# Substitutions in a minibinder against Shimazuella DinB

A phenylalanine on a target loop lay among the aromatic side chains of a 75-residue minibinder. The target was the damage-inducible protein DinB from Shimazuella.

Target sequence: MFVTIEQFRNESKGLLANTQKLFDTLTDASLEQKITSDHRSLGQIAWHLVESIQLLSMVGLTLPTAKADESQLKSAKYIANQYKKMTESLLNAVTTQWNDQSLQESKELFGQVWKNGETLRFTVINHTIHHCGQMTVLMRQAGLSIPGLFGPTKEDQIAQGKVPLV

Starting binder: MKEELELIKEAIKSGSPGSESKVMELFEKYSEIVDSGNASSEQKKIVNDIGWKVFFGEDPDLEEVVSLMEKFLSQ

Co-folded model of the target and the binder:
């Protein structure tokens, strides 16, 4: 749970910047990568992250909506740019529209009553980390090189003259 | 809303990459009805279920979501 706006800003800024690195690595072709036809594609997960930011308007933040037509949903560059715009808008909205007391206020979201500081933890931090994990697996399956997020990648270790674990 | 729902069904059948976004757009309209106080308690439960499935469900079953949206309209 976040109890100060500064805690949220500091923790989310690093995570969202690292997630932007994944978005910037996407290619148009990679967006079609799936585990099977019954699962979201890489592009669908990426766009879901972009759209999910506007969820916080349901708990009292004024935020833009992300929109894309079908050709824009096939553009990795468009999706990455929209992620940047939406995450910048989120950080600005939380820092200018809310204060530390706002984080102690309770709001209902889908029948659950949470403090706004809990909602930010679940919907921004935990949700983004979860989908980043899905994205890195699908990006590897699509043949992409993954930027280091929490530690060195296979590519980072090879560049350092090391033998990767697998 | 019925017309919009039929367009969503068509998008799902054709495998359109925008199917989830169309579902999200219609969900927002349902949420506005609930927030305005013009919804029954059953309609509110349906919207809450849709919201959980769409935002936090893994690989949401869009046909199931459409069925819930039809149930909302029939209330």
């Amino acid at each position: 749970m976040f109890v100060t706006i500064e805690q949220f800003r500091n923790e989310s800024k690093g995570l969202l910047a690292n997630t932007q690195k994944l978005f910037d690595t996407l290619t148009d072709a990679s967006l079609e990568q799936k585990i099977t036809s019954d699962h979201r594609s890489l592009g669908q997960i990426a766009w879901h992250l972009v759209e999910s930011i506007q969820l916080l308007s349901m708990v009292g933040l004024t935020l833009p909506t992300a929109k894309a037509d079908e050709s824009q949903l096939k553009s990795a560059k468009y999706i990455a740019n929209q992620y940047k715009k939406m995450t910048e808008s989120l950080l600005n909205a939380v820092t200018t529209q809310w204060n530390d007391q706002s984080l102690q206020e309770s709001k209902e979201l889908f029948g659950q009553v949470w403090k706004n500081g809990e909602t930010l933890r679940f919907t921004v931090i935990n949700h983004t980390i979860h989908h980043c994990g899905q994205m890195t697996v699908l990006m590897r399956q699509a043949g992409l090189s993954i930027p280091g997020l929490f530690g060195p990648t296979k590519e980072d270790q090879i560049a350092q003259g090391k033998v990767p674990l697998v | 809303m019925k017309e919009e729902l039929e367009l969503i069904k068509e998008a799902i059948k054709s495998g359109s990459p925008g199917s989830e976004s169309k579902v999200m757009e219609l969900f927002e309209k349902y949420s506005e009805i609930v927030d305005s106080g013009n919804a029954s308690s059953e309609q509110k439960k349906i919207v809450n279920d849709i919201g959980w499935k769409v935002f936090f469900g893994e690989d949401p079953d869009l046909e199931e979501v459409v069925s819930l949206m039809e149930k909302f309209l029939s209330q």

All structures and binding outcomes here were computed, not measured. Each design was made from the best one so far, called the parent.

## V54->M and E58->Y

Binder V54 grazed target R40 and H48, while E58 hydrogen-bonded to target H130 and Q134. Set against the parent, this design was inferior in predicted binding. M54 gained a backbone bond to R40, but Y58 only packed where glutamate had bonded, a plausible cause.

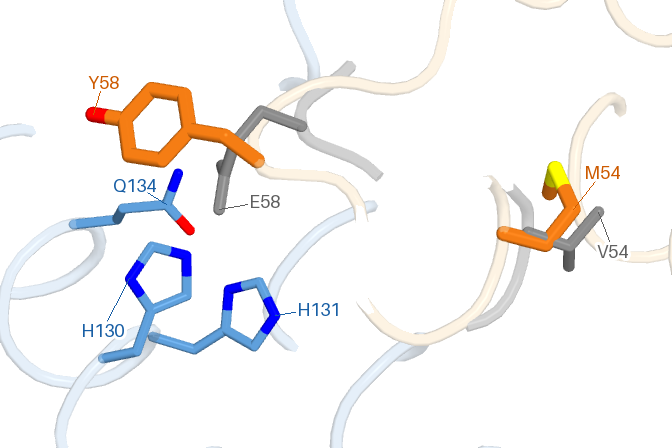
E58->Y and V54->M near target H130, H131 and Q134, with old side chains gray, new ones orange and target residues blue. Throughout, dashed lines are the polar contacts of just the one model drawn; only those that persist from model to model count as bonds in the text.

## F27->G and P60->Q

Binder F27 rested on target M58 and F110, and P60 on target R40. Computationally, the design bound far less favorably than the parent. Neither replacement held a steady contact, so lost packing at either position could be responsible.

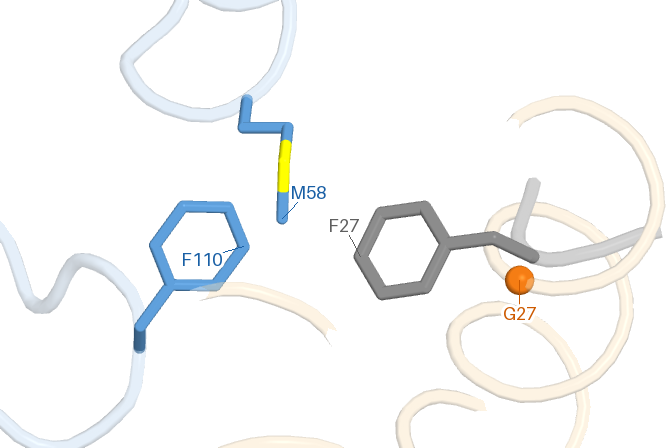
F27->G beside target M58 and F110.

## E58->F

This substitution changed only binder E58, the partner of target H130 and Q134. The variant was predicted to bind worse. The ring lay against both residues without hydrogen bonds, suggesting that packing could not replace a carboxylate here.

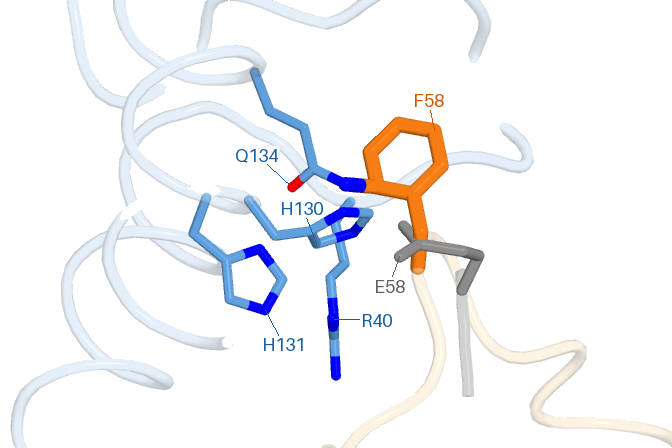
E58->F with target R40, H130, H131 and Q134.

## P17->L

Binder loop residue P17 only brushed target Q44, E70, L73 and K74. Modelled binding was superior, and this design became the parent. Leucine packed against L73 and K74, and the backbones of binder L17 and G18 bonded to E70. Replacing proline probably helped by both freeing an amide and extending nonpolar reach.

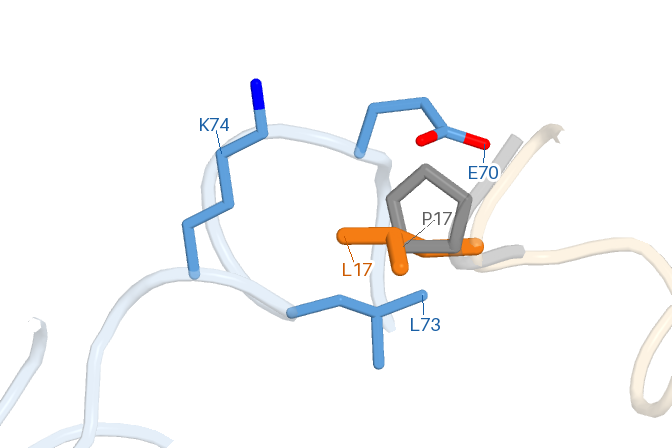
P17->L beside target E70, L73 and K74.

## F27->H and E28->F

In binder helix 2, F27 touched target M58 and F110, and E28 hydrogen-bonded to target Q54. Computationally, the design compared favorably with the parent, and both substitutions were kept. H27 preserved the packing, while F28 covered Q54 and M58. That added surface was the likelier benefit, though neither substitution was tested alone.

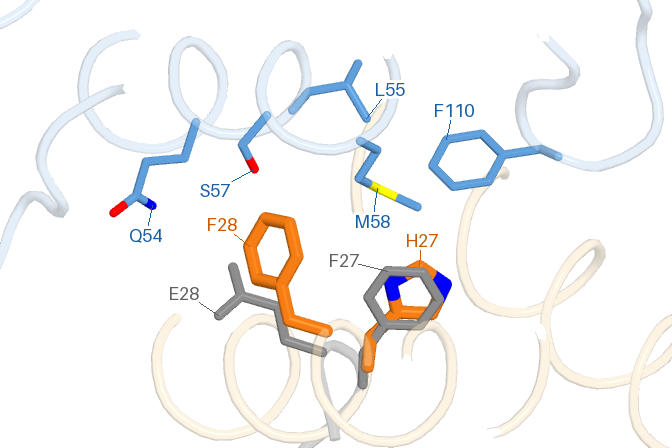
F27->H and E28->F with target Q54, M58 and F110.

## L17->R, S21->Y and W52->L

Binder L17 lay on target L73 and K74, S21 hydrogen-bonded to target W47 and E51, and W52 nestled among target F110, Q112, W114 and F122. The variant was predicted to bind far worse. R17 approached the like-charged target R40, Y21 lost serine's bonds, and L52 reached only F110. Each could have contributed.

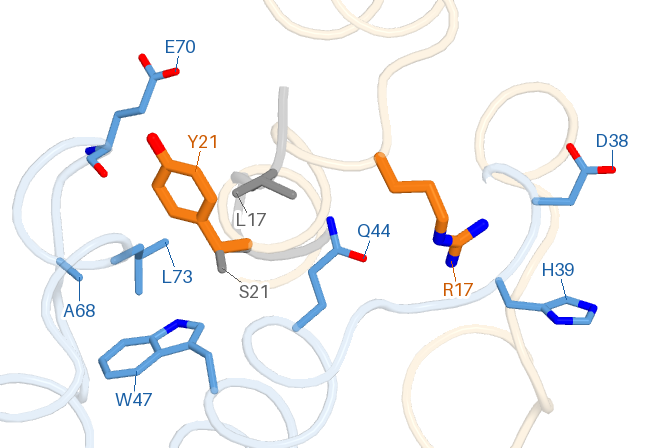
L17->R and S21->Y near target H39, Q44, W47 and L73, with the old binder overlaid on the new pose.

## S16->H, M24->H and F28->Q

Binder S16 hydrogen-bonded to target E70, M24 leaned on target E51, and F28 covered target Q54 and M58. Against the parent, predicted binding was inferior. H16 packed without bonding, H24 scarcely reached E51, and Q28 made no lasting contact, so the cost may have been shared.

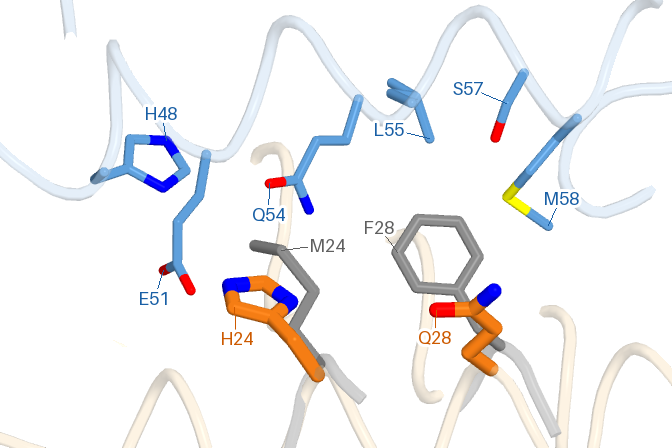
F28->Q and M24->H near target E51, Q54 and M58.

## E20->D and N48->I

Binder E20 formed a salt bridge with target R40, while N48 touched target F110 and bonded to the G111 backbone. Computed binding compared unfavorably with the parent's. The shorter D20 lost the bridge, and I48 offered only packing. Both losses suggested a need for well-placed polar groups.

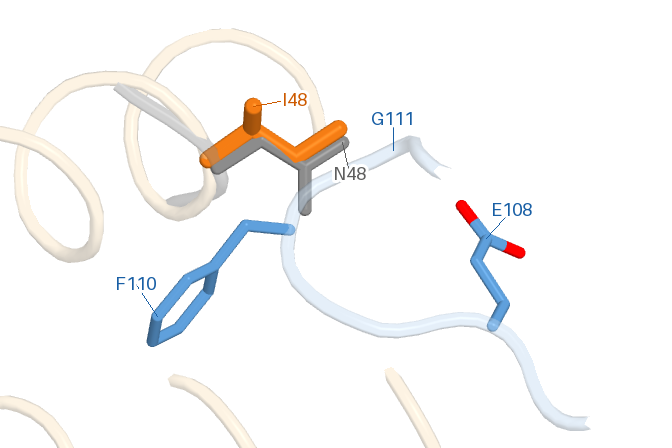
N48->I beside target E108, F110 and G111.

## L17->W, S21->V and F28->H

Binder L17 engaged target E70, L73 and K74, S21 bonded to target W47 and E51, and F28 covered target Q54 and M58. The design was predicted to bind much worse. W17 and V21 both met L73, but the hydrogen bonds at these positions vanished and H28 lost contact, probably weakening helix 2's hold.

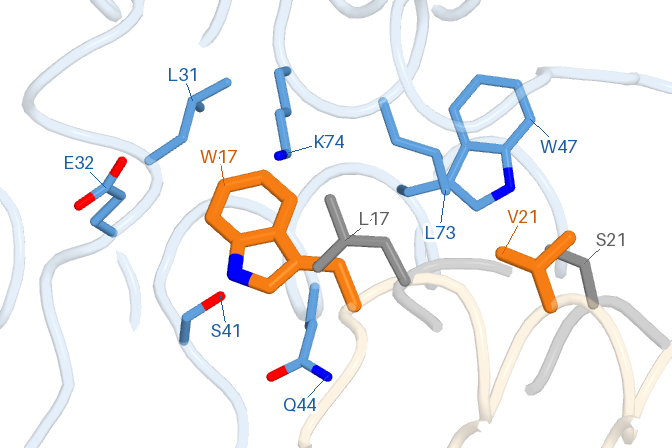
L17->W and S21->V near target W47, L73 and K74.

## G18->L, N48->F and G51->Y

Binder G18 bonded to target E70 and N48 to target G111, while G51 skimmed target F110. Modelled binding was inferior to the parent's. L18 packed against target E70 and L73, F48 against Q112, and Y51 against F110. The pose shifted and binder W52 lost F110, suggesting crowding along helix 3.

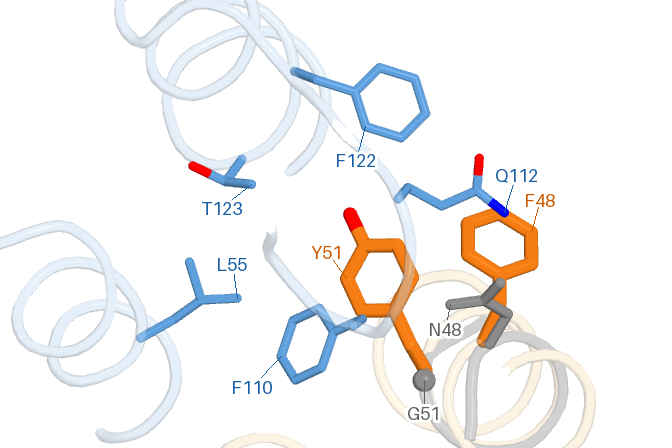
N48->F and G51->Y near target F110 and Q112, with the old binder overlaid on the new pose.

## G51->L

Binder G51, in faint contact with target F110, was replaced alone. Computationally, the design bound less favorably. Leucine reached target L55, M58 and F110, but binder H27 lost its packing against F110 and W52 its bond to that residue's backbone. Glycine apparently left room for the target's ring.

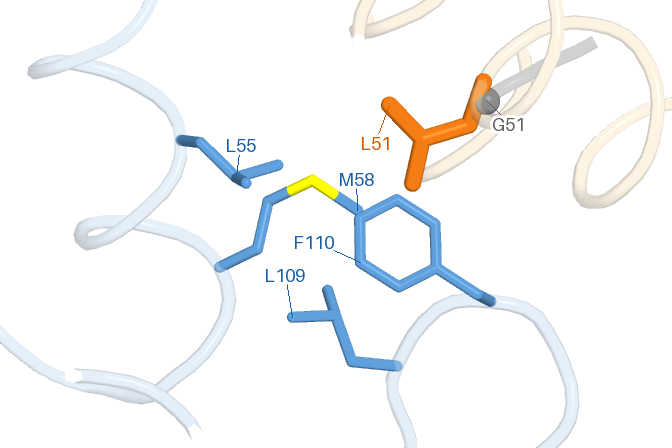
G51->L among target L55, M58 and F110.

## L17->P, F28->E and F55->W

Binder L17 lay on target L73 and K74, F28 on target Q54 and M58, and F55 on target S52, L55 and F110. The variant was predicted to bind worse. W55 spread onto Q54 and M58, but the two reversions surrendered earlier contacts, possibly masking any benefit.

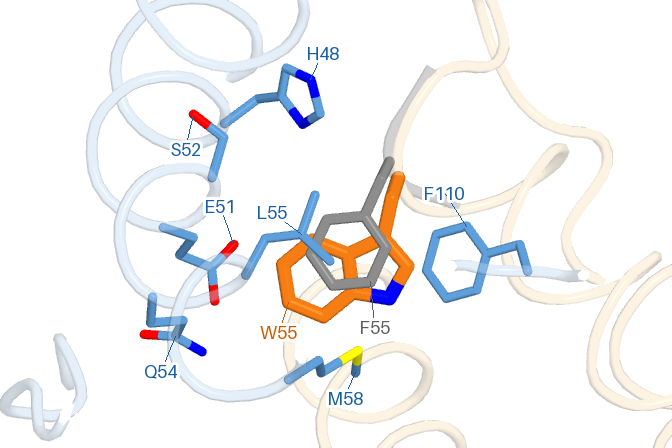
F55->W among target S52, Q54, L55, M58 and F110.

## G18->L, F55->W and E58->D

Binder G18 bonded to target E70, F55 sat against target S52, L55 and F110, and E58 bonded to target H130 and Q134. Predicted binding was superior, making this design the parent. L18 packed against target D69, E70 and L73, W55 added target M58, and D58 retained glutamate's bonds. Broader packing with the carboxylate preserved may explain the gain, but no substitution was isolated.

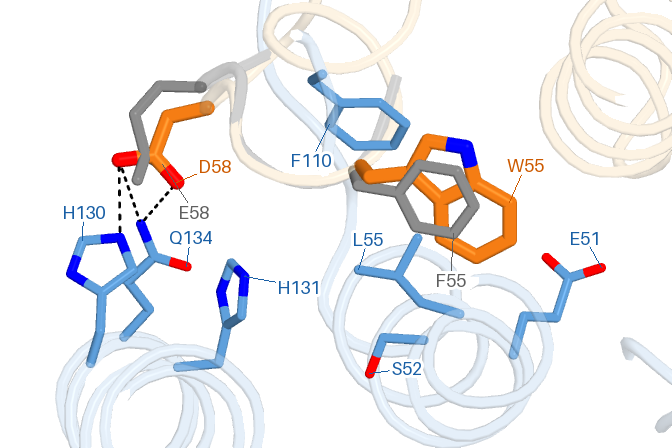
F55->W and E58->D with target L55, F110, H130 and Q134.

## S16->Y, S21->Y and F28->N

Binder S16 bonded to target E70 and S21 to target W47 and E51, while F28 covered target Q54 and M58. Computationally, the design bound far less favorably. Y16 turned to target R40 and Q44, Y21 bonded to the target A68 backbone, and N28 hardly met Q54. The tyrosines were probably too large for the serine sites.

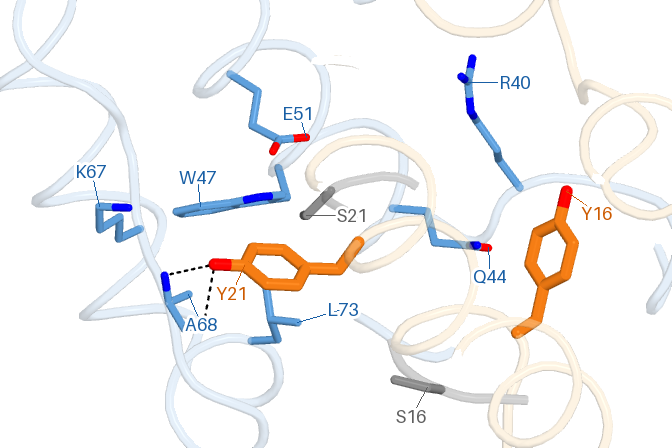
S21->Y and S16->Y near target R40, Q44, W47 and A68.

## L17->V and S21->L

Binder L17 engaged target E70, L73 and K74, and S21 bonded to target W47 and E51. The variant was predicted to bind worse. V17 kept its neighbors but lost the backbone bond, and L21 packed against target W47, A68 and L73. Nonpolar contact seemingly could not repay the missing hydrogen bonds.

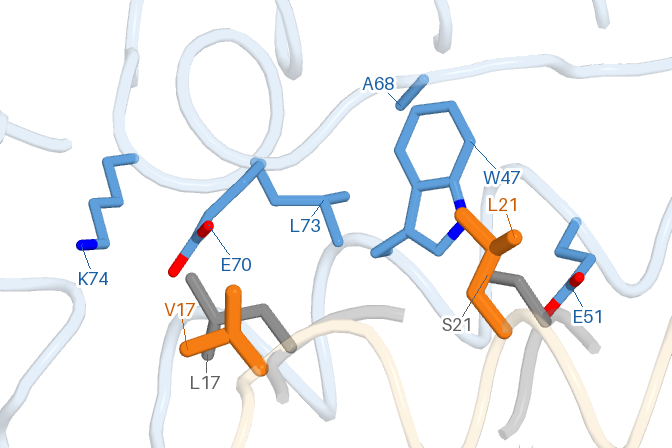
L17->V and S21->L with target W47, E51, E70 and L73.

## S21->T, D58->E and D59->G

Binder S21 bonded to target W47 and E51, D58 to target H130 and Q134, and D59 to target H39 and the R40 backbone. Modelled binding was inferior to the parent's. T21 and E58 preserved their hydrogen bonds, whereas G59 lost aspartate's and binder P60 left R40. A loosened loop was the likeliest explanation, though unproven.

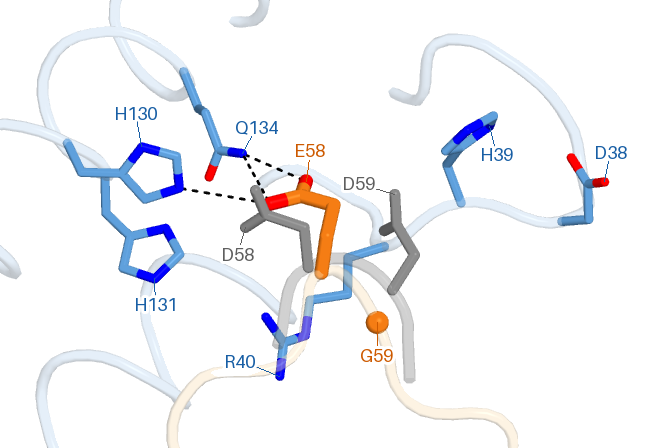
D58->E and D59->G near target H39, R40, H130 and Q134.

## L17->E and L18->G

Together, these binder leucines covered target D69, E70, L73 and K74. Computed binding compared unfavorably with the parent's. E17 retained only L73, and G18 made little contact. The design probably suffered from lost nonpolar surface, and perhaps from placing an acid near E70.

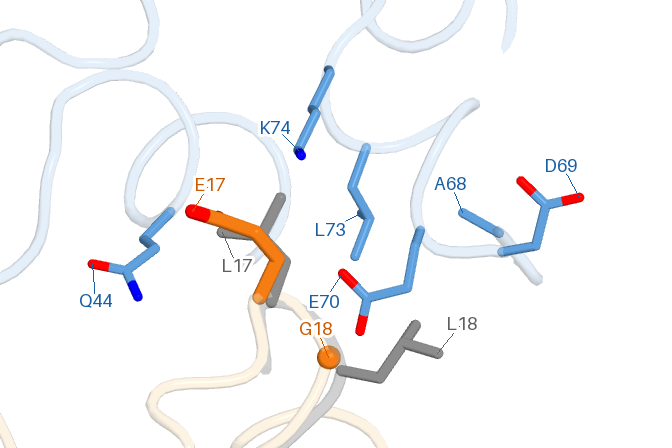
L17->E and L18->G beside target D69, E70, L73 and K74.

## The final design and the target's preferences

The best design combined P17->L, G18->L, F27->H, E28->F, F55->W and E58->D. It was predicted to bind far better than the starting binder, with a confidently modelled interface.

Final binder: MKEELELIKEAIKSGSLLSESKVMELHFKYSEIVDSGNASSEQKKIVNDIGWKVWFGDDPDLEEVVSLMEKFLSQ

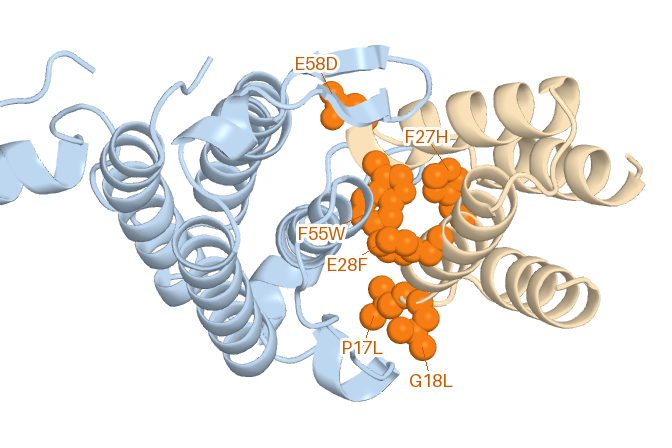
The final complex, with the target pale blue, the binder pale orange and side chains differing from the start as orange spheres.

The predictions favored an aromatic core of binder W52, W55 and F56 around target F110, flanked by a ring at binder position 27, a hydrogen-bonding N48 and glycine at 51. They also favored leucines at binder positions 17 and 18 against target L73, and phenylalanine at 28 over target Q54 and M58.

Among polar groups, the favored designs kept serines at binder positions 16 and 21, a glutamate at 20 long enough to reach target R40, a carboxylate at 58 for target H130 and Q134, and aspartate at 59 for target H39. Many of these preferences rested on combined substitutions. Within that limit, the predictions argued against bulk at binder positions 21 and 51, aromatic rings at 58, and stripping away the packing at 17, 27 or 28.